Researcher: A tyrosine on a helix, flanked by valine and leucine, marks this site on a YlxR domain-containing protein from Actinomycetes.

The target sequence is: MSRQGKLERSGRTAPLRTCVGCRVRTVKSELLRTVVVEGAVVPDPRGRLPGRGASLHPSLRCLELAERRKAFPRAFRVEGPLELGALRVYLEGLDVG

The starting minibinder, 63 residues long, is: DGTYIYKGKKYSLLFFRDRGAHYAFVIDRKTKKVKAYRIRNMPEEELLKIFSEEYELKLVSVQ

Predicted structure:
Amino acid sequence: MSRQGKLERSGRTAPLRTCVGCRVRTVKSELLRTVVVEGAVVPDPRGRLPGRGASLHPSLRCLELAERRKAFPRAFRVEGPLELGALRVYLEGLDVG
Amino acid sequence: DGTYIYKGKKYSLLFFRDRGAHYAFVIDRKTKKVKAYRIRNMPEEELLKIFSEEYELKLVSVQ
């Protein structure tokens, strides 16, 4: 009984993550993983970079919300401001392509 | 396609391809300022050579 039930539970591996911008919790696949490299928040669209990640809807609106809320230093547990320029360029590129 | 990290004495580079464009993020290791490039229609190998030579970088990781 419990073995079959476990096969049908959240075993579809659709874990939930919270967007650090708008604070909505949704499936991980709808969010962009971001990490810190050398003091900059960078996109990790393949999810392969090492380190602590923070999730963001891939939109400039959610980036702006996260920036206003200072959400990235909090999410990464660091003391200083983080550079967001790389992430901004990446998100702007999604609108073109 | 890979996600590449290069490092040198002054700079680090994060480089990957996504949705038909190559993204290069050159991070000044001291100031933390980032120069970001979105590049279409150039081969990955040529871009990596250009950036590694321009910023004096060596490959550290391919993910």

What is the evidence for each outcome?

Modeller: All structures and outcomes are computed predictions about the interface, with no experiment behind them. Each trial makes replacements in the parent, the best binder so far, and is compared with it.

Researcher: The first trial combines I27Y, R29K and Q63D. The binder's strand residue Ile27 rests against target Val37, loop residue Arg29 forms a salt bridge with target Glu38, and terminal Gln63 meets target Arg48. How is the favourability of binding affected?

Modeller: It is predicted to fall sharply. Asp63 pairs with target Arg48, but Tyr27 only grazes target Ala40, and Lys29 loses the salt bridge. Tyrosine may be too bulky for the nonpolar spot at target Val37, though no single replacement can be blamed.

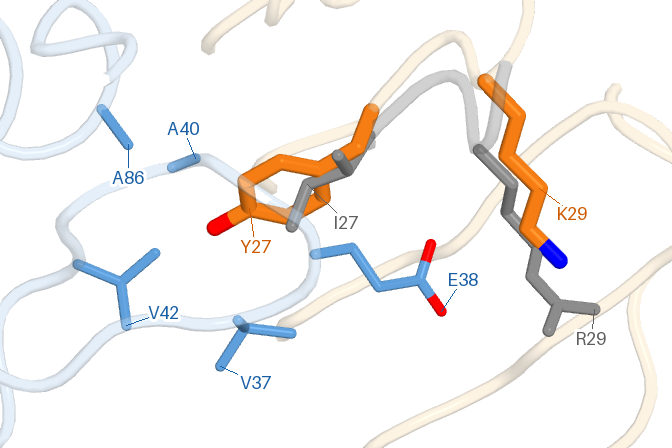
Binder replacements I27Y and R29K are shown with old side chains gray, new ones orange, and target residues, including Val37, Glu38 and Ala40, blue. Each close-up shows one of several predicted models, with close polar atoms joined by dashes; only those that persist from model to model count as bonds in the text.

Researcher: Binder Tyr23, on the third strand, lies against the target's helical tyrosine, Tyr90. Verdict on Y23R?

Modeller: Strongly detrimental, by prediction. Arg23 still reaches target Tyr90, but binder Ser12 loses target Glu38 and binder Ile27 loses target Val37. A flexible, charged chain probably substitutes poorly for an aromatic ring, and may shift how the sheet sits.

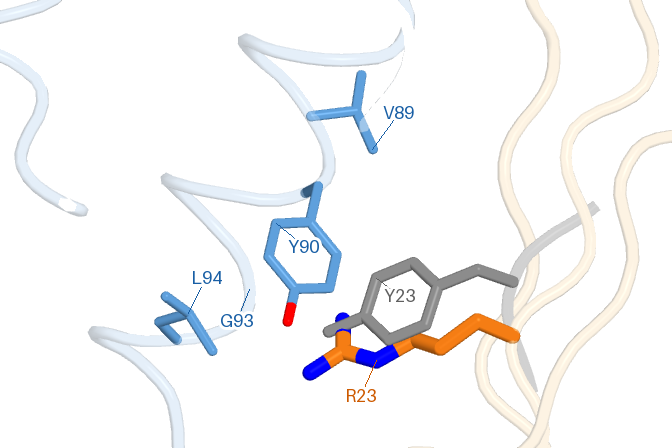
Y23R is shown with target Val89, Tyr90, Gly93 and Leu94.

Researcher: Take R29K with A36K. Binder Arg29 pairs with target Glu38, and binder Ala36, on the fourth strand, touches target Val89. Would this variant be preferred over the parent?

Modeller: No, the parent is predicted to bind far better. The variant cannot be placed reliably, so its contacts are unknown. A long, charged lysine may be hard to accommodate against the target helix, but its effect is not isolated.

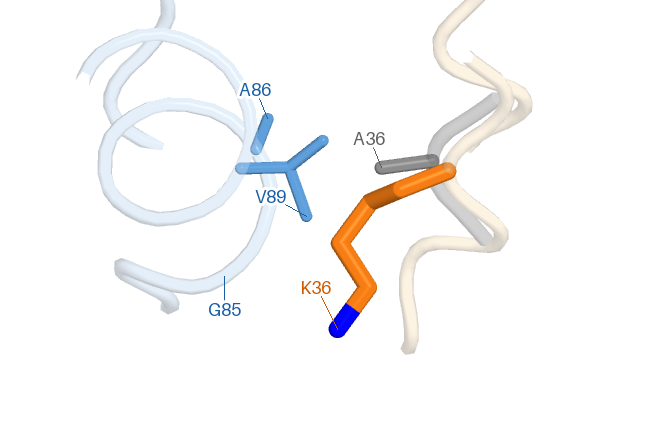
A36K is shown with target Gly85, Ala86 and Val89.

Researcher: Binder Ser12, on the second strand, hydrogen-bonds to target Glu38, while binder Lys33, on the fourth, brushes target Glu83. What is the expected effect of S12P with K33Y?

Modeller: They are expected to diminish binding greatly, and again no dependable bound arrangement emerges. Proline lacks serine's hydroxyl and backbone NH, so it could both remove the bond and disturb the strand. Losing a positive charge near target Glu83 may also matter.

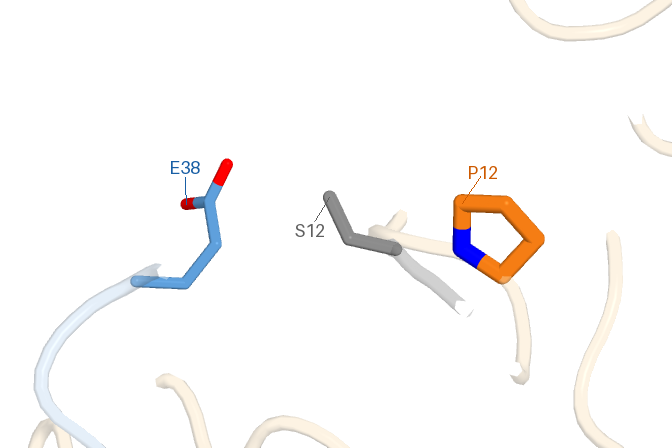
S12P is shown near target Glu38, with the variant laid onto the parent's pose.

Researcher: In the binder, Arg29 pairs with target Glu38, Lys33 skims target Glu83, and Arg38 on the fourth strand covers target Gly93. How do R29N, K33R and R38K affect the favourability of binding?

Modeller: It drops steeply in the prediction. Asn29 hardly reaches target Glu38, neither Arg33 nor Lys38 keeps a lasting contact, and binder Ser12 loses its hydrogen bond. A weaker hold on target Glu38 is one plausible cause, and preserving a charge need not preserve a contact.

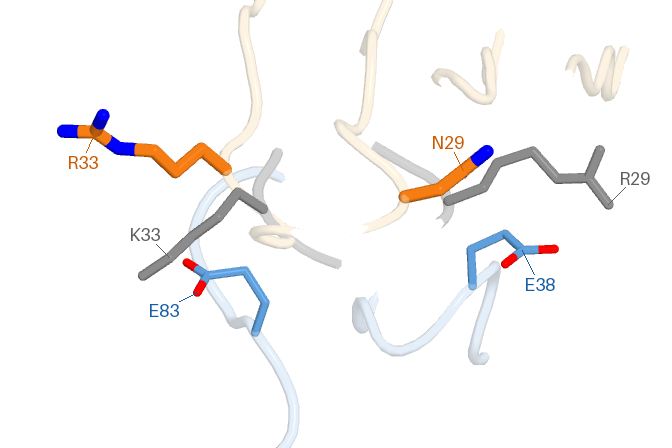
R29N and K33R are shown with target Glu38 and Glu83.

Researcher: Back to binder Tyr23 and its contact with target Tyr90. What is the verdict on Y23V?

Modeller: Detrimental to predicted binding. Val23 has no persistent partner. Binder Phe25 now touches target Tyr90, while binder Phe16 loses target Pro43. Valine suits a strand but seems too short here. Together with the arginine result, this suggests the position needs both reach and a ring's flat face.

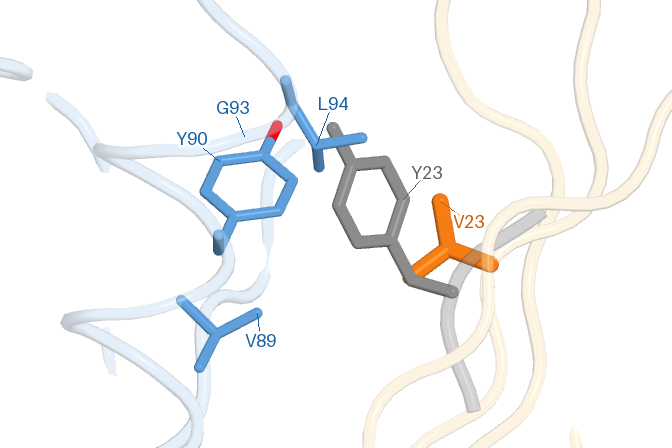
Y23V is shown with target Val89, Tyr90, Gly93 and Leu94.

Researcher: A36Y replaces the binder alanine facing target Val89. Would it be preferred over the parent?

Modeller: No, the parent is expected to bind better. Tyr36 keeps that contact, and binder Phe25 and Lys32 gain target Tyr90 and Glu83 respectively, but binder Ser12 loses its hydrogen bond to target Glu38. A large side chain may nudge the sheet out of position, which would also fit the lysine variant.

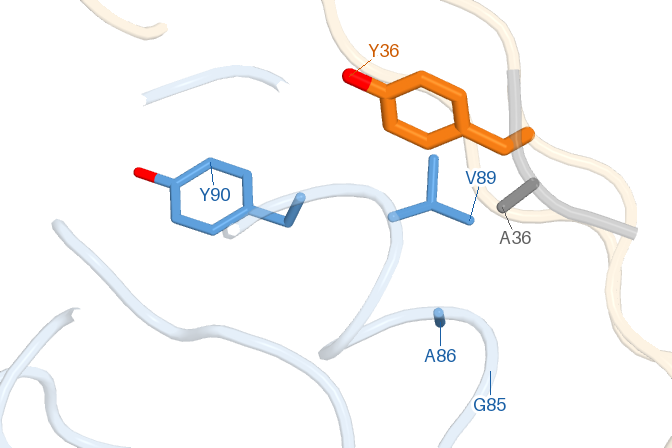
A36Y is shown with target Gly85, Ala86, Val89 and Tyr90.

Researcher: D1E, G2K and Q63D alter the binder's ends. Asp1 has a backbone hydrogen bond with target Arg46, Gly2 has no regular partner, and Gln63 leans on target Arg48. What effect is expected?

Modeller: Binding is expected to diminish. Glu1 retains the backbone bond, Lys2 stays unengaged, and Asp63 still touches target Arg48. These essentially unchanged contacts do not explain the loss.

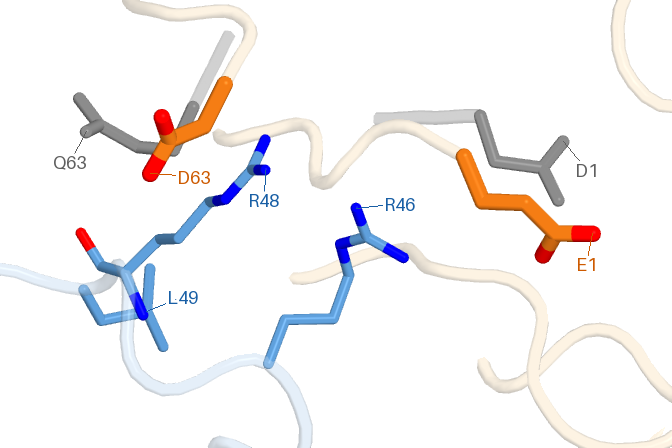
Q63D and D1E are shown with target Arg46, Arg48 and Leu49.

Researcher: Binder Phe25, on the third strand, sits against target Pro43 and Ala86. Does F25Y change how favourable binding is?

Modeller: Computed favourability goes down, although Tyr25 touches the same residues. The added hydroxyl may have to shed water in this nonpolar patch without gaining a hydrogen bond in return.

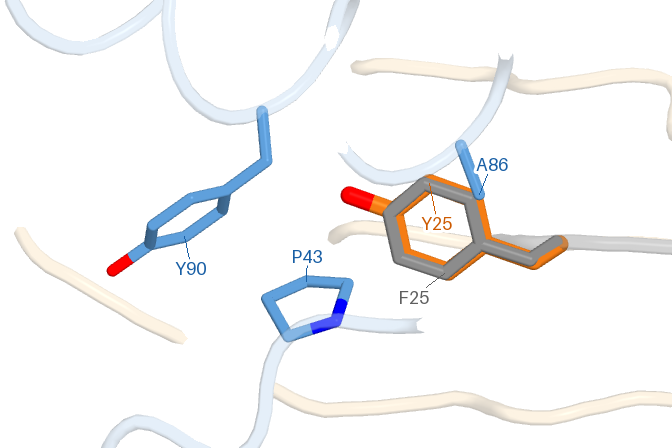
F25Y is shown with target Pro43, Ala86 and Tyr90.

Researcher: And the verdict on Q63D alone, replacing the binder glutamine beside target Arg48?

Modeller: It is predicted to be detrimental. Asp63 keeps that contact and forms salt bridges with target Arg46 and Arg48, so the contacts do not account for the result. Exposed ion pairs may simply fail to repay the cost of desolvating charges and restraining side chains.

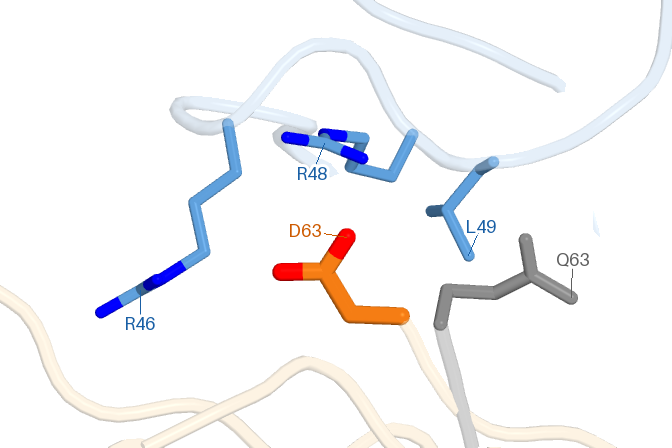
Q63D is shown with target Arg46, Arg48 and Leu49.

Researcher: Consider R19L, R29A and Q63I. The binder's loop residue Arg19 touches target Leu94, Arg29 pairs with target Glu38, and Gln63 meets target Arg48. Is this variant preferable?

Modeller: No, modelled binding is better for the parent, which is still the starting design. Leu19 keeps target Leu94, while Ala29 scarcely reaches target Glu38. Ile63 touches target Arg48 and Leu49, but binder Thr3 and Ile5 lose that leucine. The new nonpolar contact may merely displace existing ones, though the replacements cannot be separated.

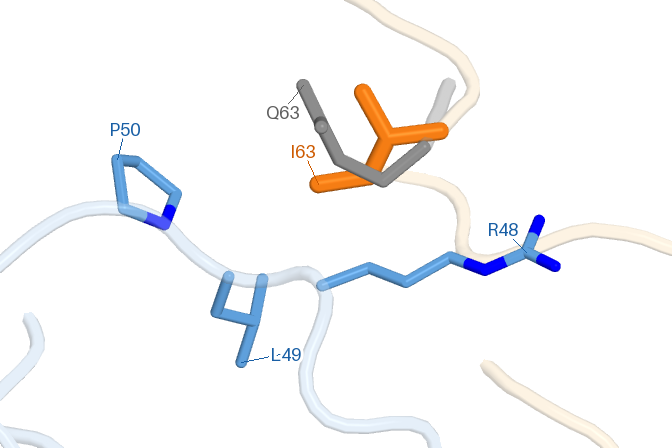
Q63I is shown with target Arg48, Leu49 and Pro50.

Researcher: Binder Leu14, on the second strand, contacts target Val42 and Leu49. What should L14I do to binding?

Modeller: It is expected to enhance binding, and this variant becomes the parent. Ile14 contacts target Val37 and Leu49. Binder Val34 gains target Glu83, while binder Ser12 and Lys32 no longer press against target Glu38. Isoleucine branches next to the backbone, which favours strands and may fit this nonpolar patch better.

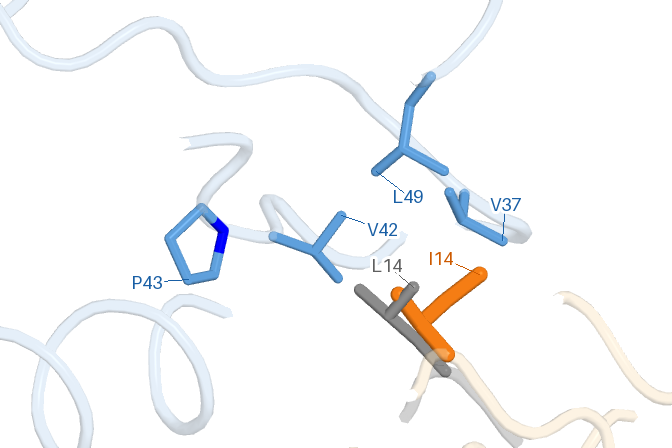
L14I is shown with target Val37, Val42, Pro43 and Leu49.

Researcher: In this parent, loop residue Gly2 grazes target Arg46, and Thr3 on the first strand touches target Leu49. How do G2P and T3I affect the favourability of binding?

Modeller: It is predicted to rise, and both are carried forward. Pro2 makes no sustained contact, and Ile3 rests on target Leu49. Binder Ile14, Phe16 and Asp18 lose target Leu49, Pro43 and Pro45 respectively. Isoleucine may suit leucine better than polar threonine does, and proline may stiffen the terminus, but neither can be credited alone.

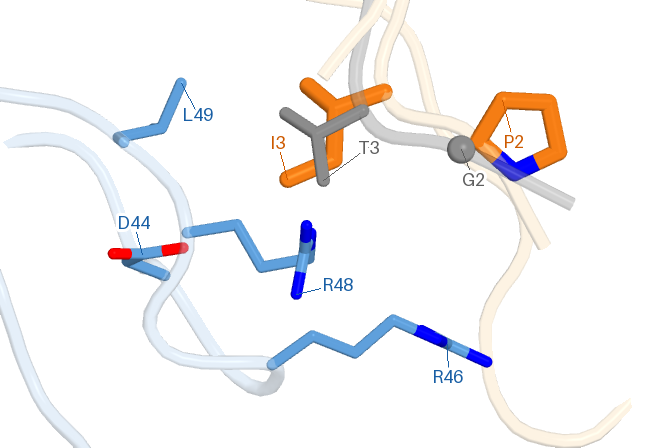
T3I and G2P are shown with target Asp44, Arg46, Arg48 and Leu49.

Researcher: Binder Arg17, on the second strand, has a backbone hydrogen bond with target Arg46. Binder Thr31, in a loop, and Glu54, in the helix, lack stable target contacts. Verdict on R17E, T31K and E54K?

Modeller: Beneficial in the prediction, so all join the parent. Glu17 keeps the backbone bond and adds a salt bridge to target Arg46. Binder Val34 trades target Glu83 for Gly85, and binder Ala36 gains target Ala86. Meanwhile binder Arg29 loses its salt bridge and binder Ile5 loosens from target Leu49. Turning charge repulsion into attraction at target Arg46 is a plausible reason, although the lysines may contribute indirectly.

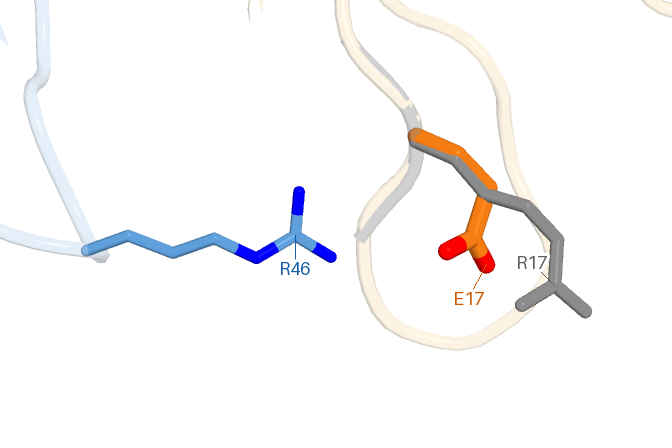
R17E is shown with target Arg46.

Researcher: Binder Pro2 now lies just within reach of target Arg48. Would P2R be preferred over the parent?

Modeller: No, their predicted binding is about the same, and proline stays. Arg2 finds no consistent partner, suggesting that this side chain matters little and proline's rigidity is not essential.

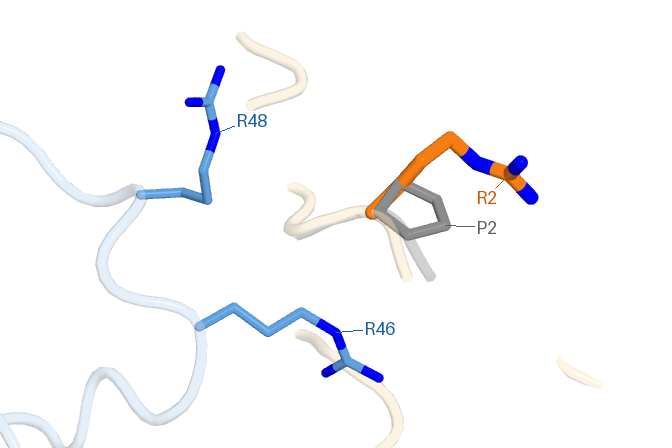
P2R is shown with target Arg46 and Arg48.

Researcher: I5V, F16V and E17D each shorten a binder strand residue. Ile5 brushes target Leu49, Phe16 contacts target Pro45 and Tyr90, and Glu17 holds target Arg46. What is the expected effect?

Modeller: They are expected to diminish binding, so the parent stays. Val5 still skims target Leu49, Val16 keeps target Pro45 but loses Tyr90, and Asp17 retains only the backbone bond. Binder Asp18 and Gln63 regain target Pro45 and Arg48 respectively. The lost aromatic contact and salt bridge probably outweigh those gains, in unknown shares.

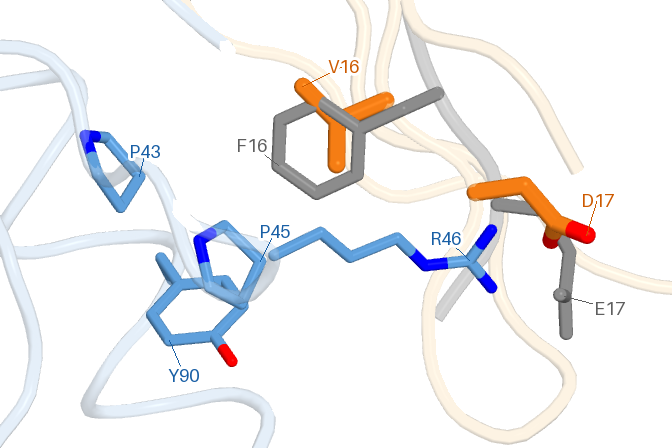
F16V and E17D are shown with target Pro43, Pro45, Arg46 and Tyr90.

Researcher: Which design is best overall?

Modeller: The one carrying G2P, T3I, L14I, R17E, T31K and E54K. Its interface is confidently modelled, and it is predicted to bind far better than the start.

Its sequence is: DPIYIYKGKKYSLIFFEDRGAHYAFVIDRKKKKVKAYRIRNMPEEELLKIFSEKYELKLVSVQ

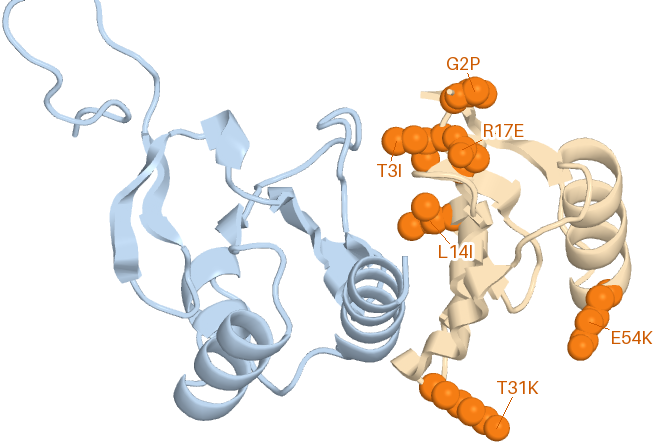
The final complex shows the target in pale blue and the binder in pale orange, with side chains that differ from the start as orange spheres.

Researcher: What does this target want from a binder?

Modeller: The predictions favour a sheet with a closely fitted nonpolar face. That means aromatic rings at binder positions 16 and 23 against target Tyr90, phenylalanine at 25 against target Pro43 and Ala86, and a small alanine at 36 against target Val89. Isoleucine suits binder position 14 by target Val37 and Val42. The best design also has it at 27 by target Val37 and at 3 by target Leu49, though that evidence comes from combined replacements.

Around this face, the favoured design matches polar groups: binder Glu17 with target Arg46, binder Lys7 and Ser12 with target Glu38, binder Asp18 with target Tyr90, and binder Lys33 with target Glu83.

On the binder, the predictions disfavour arginine or valine at 23, a hydroxyl at 25, bulk at 36 and aspartate at 63, even when it forms salt bridges. Less directly, they argue against proline at 12, replacing Arg29, and shortening 16 and 17.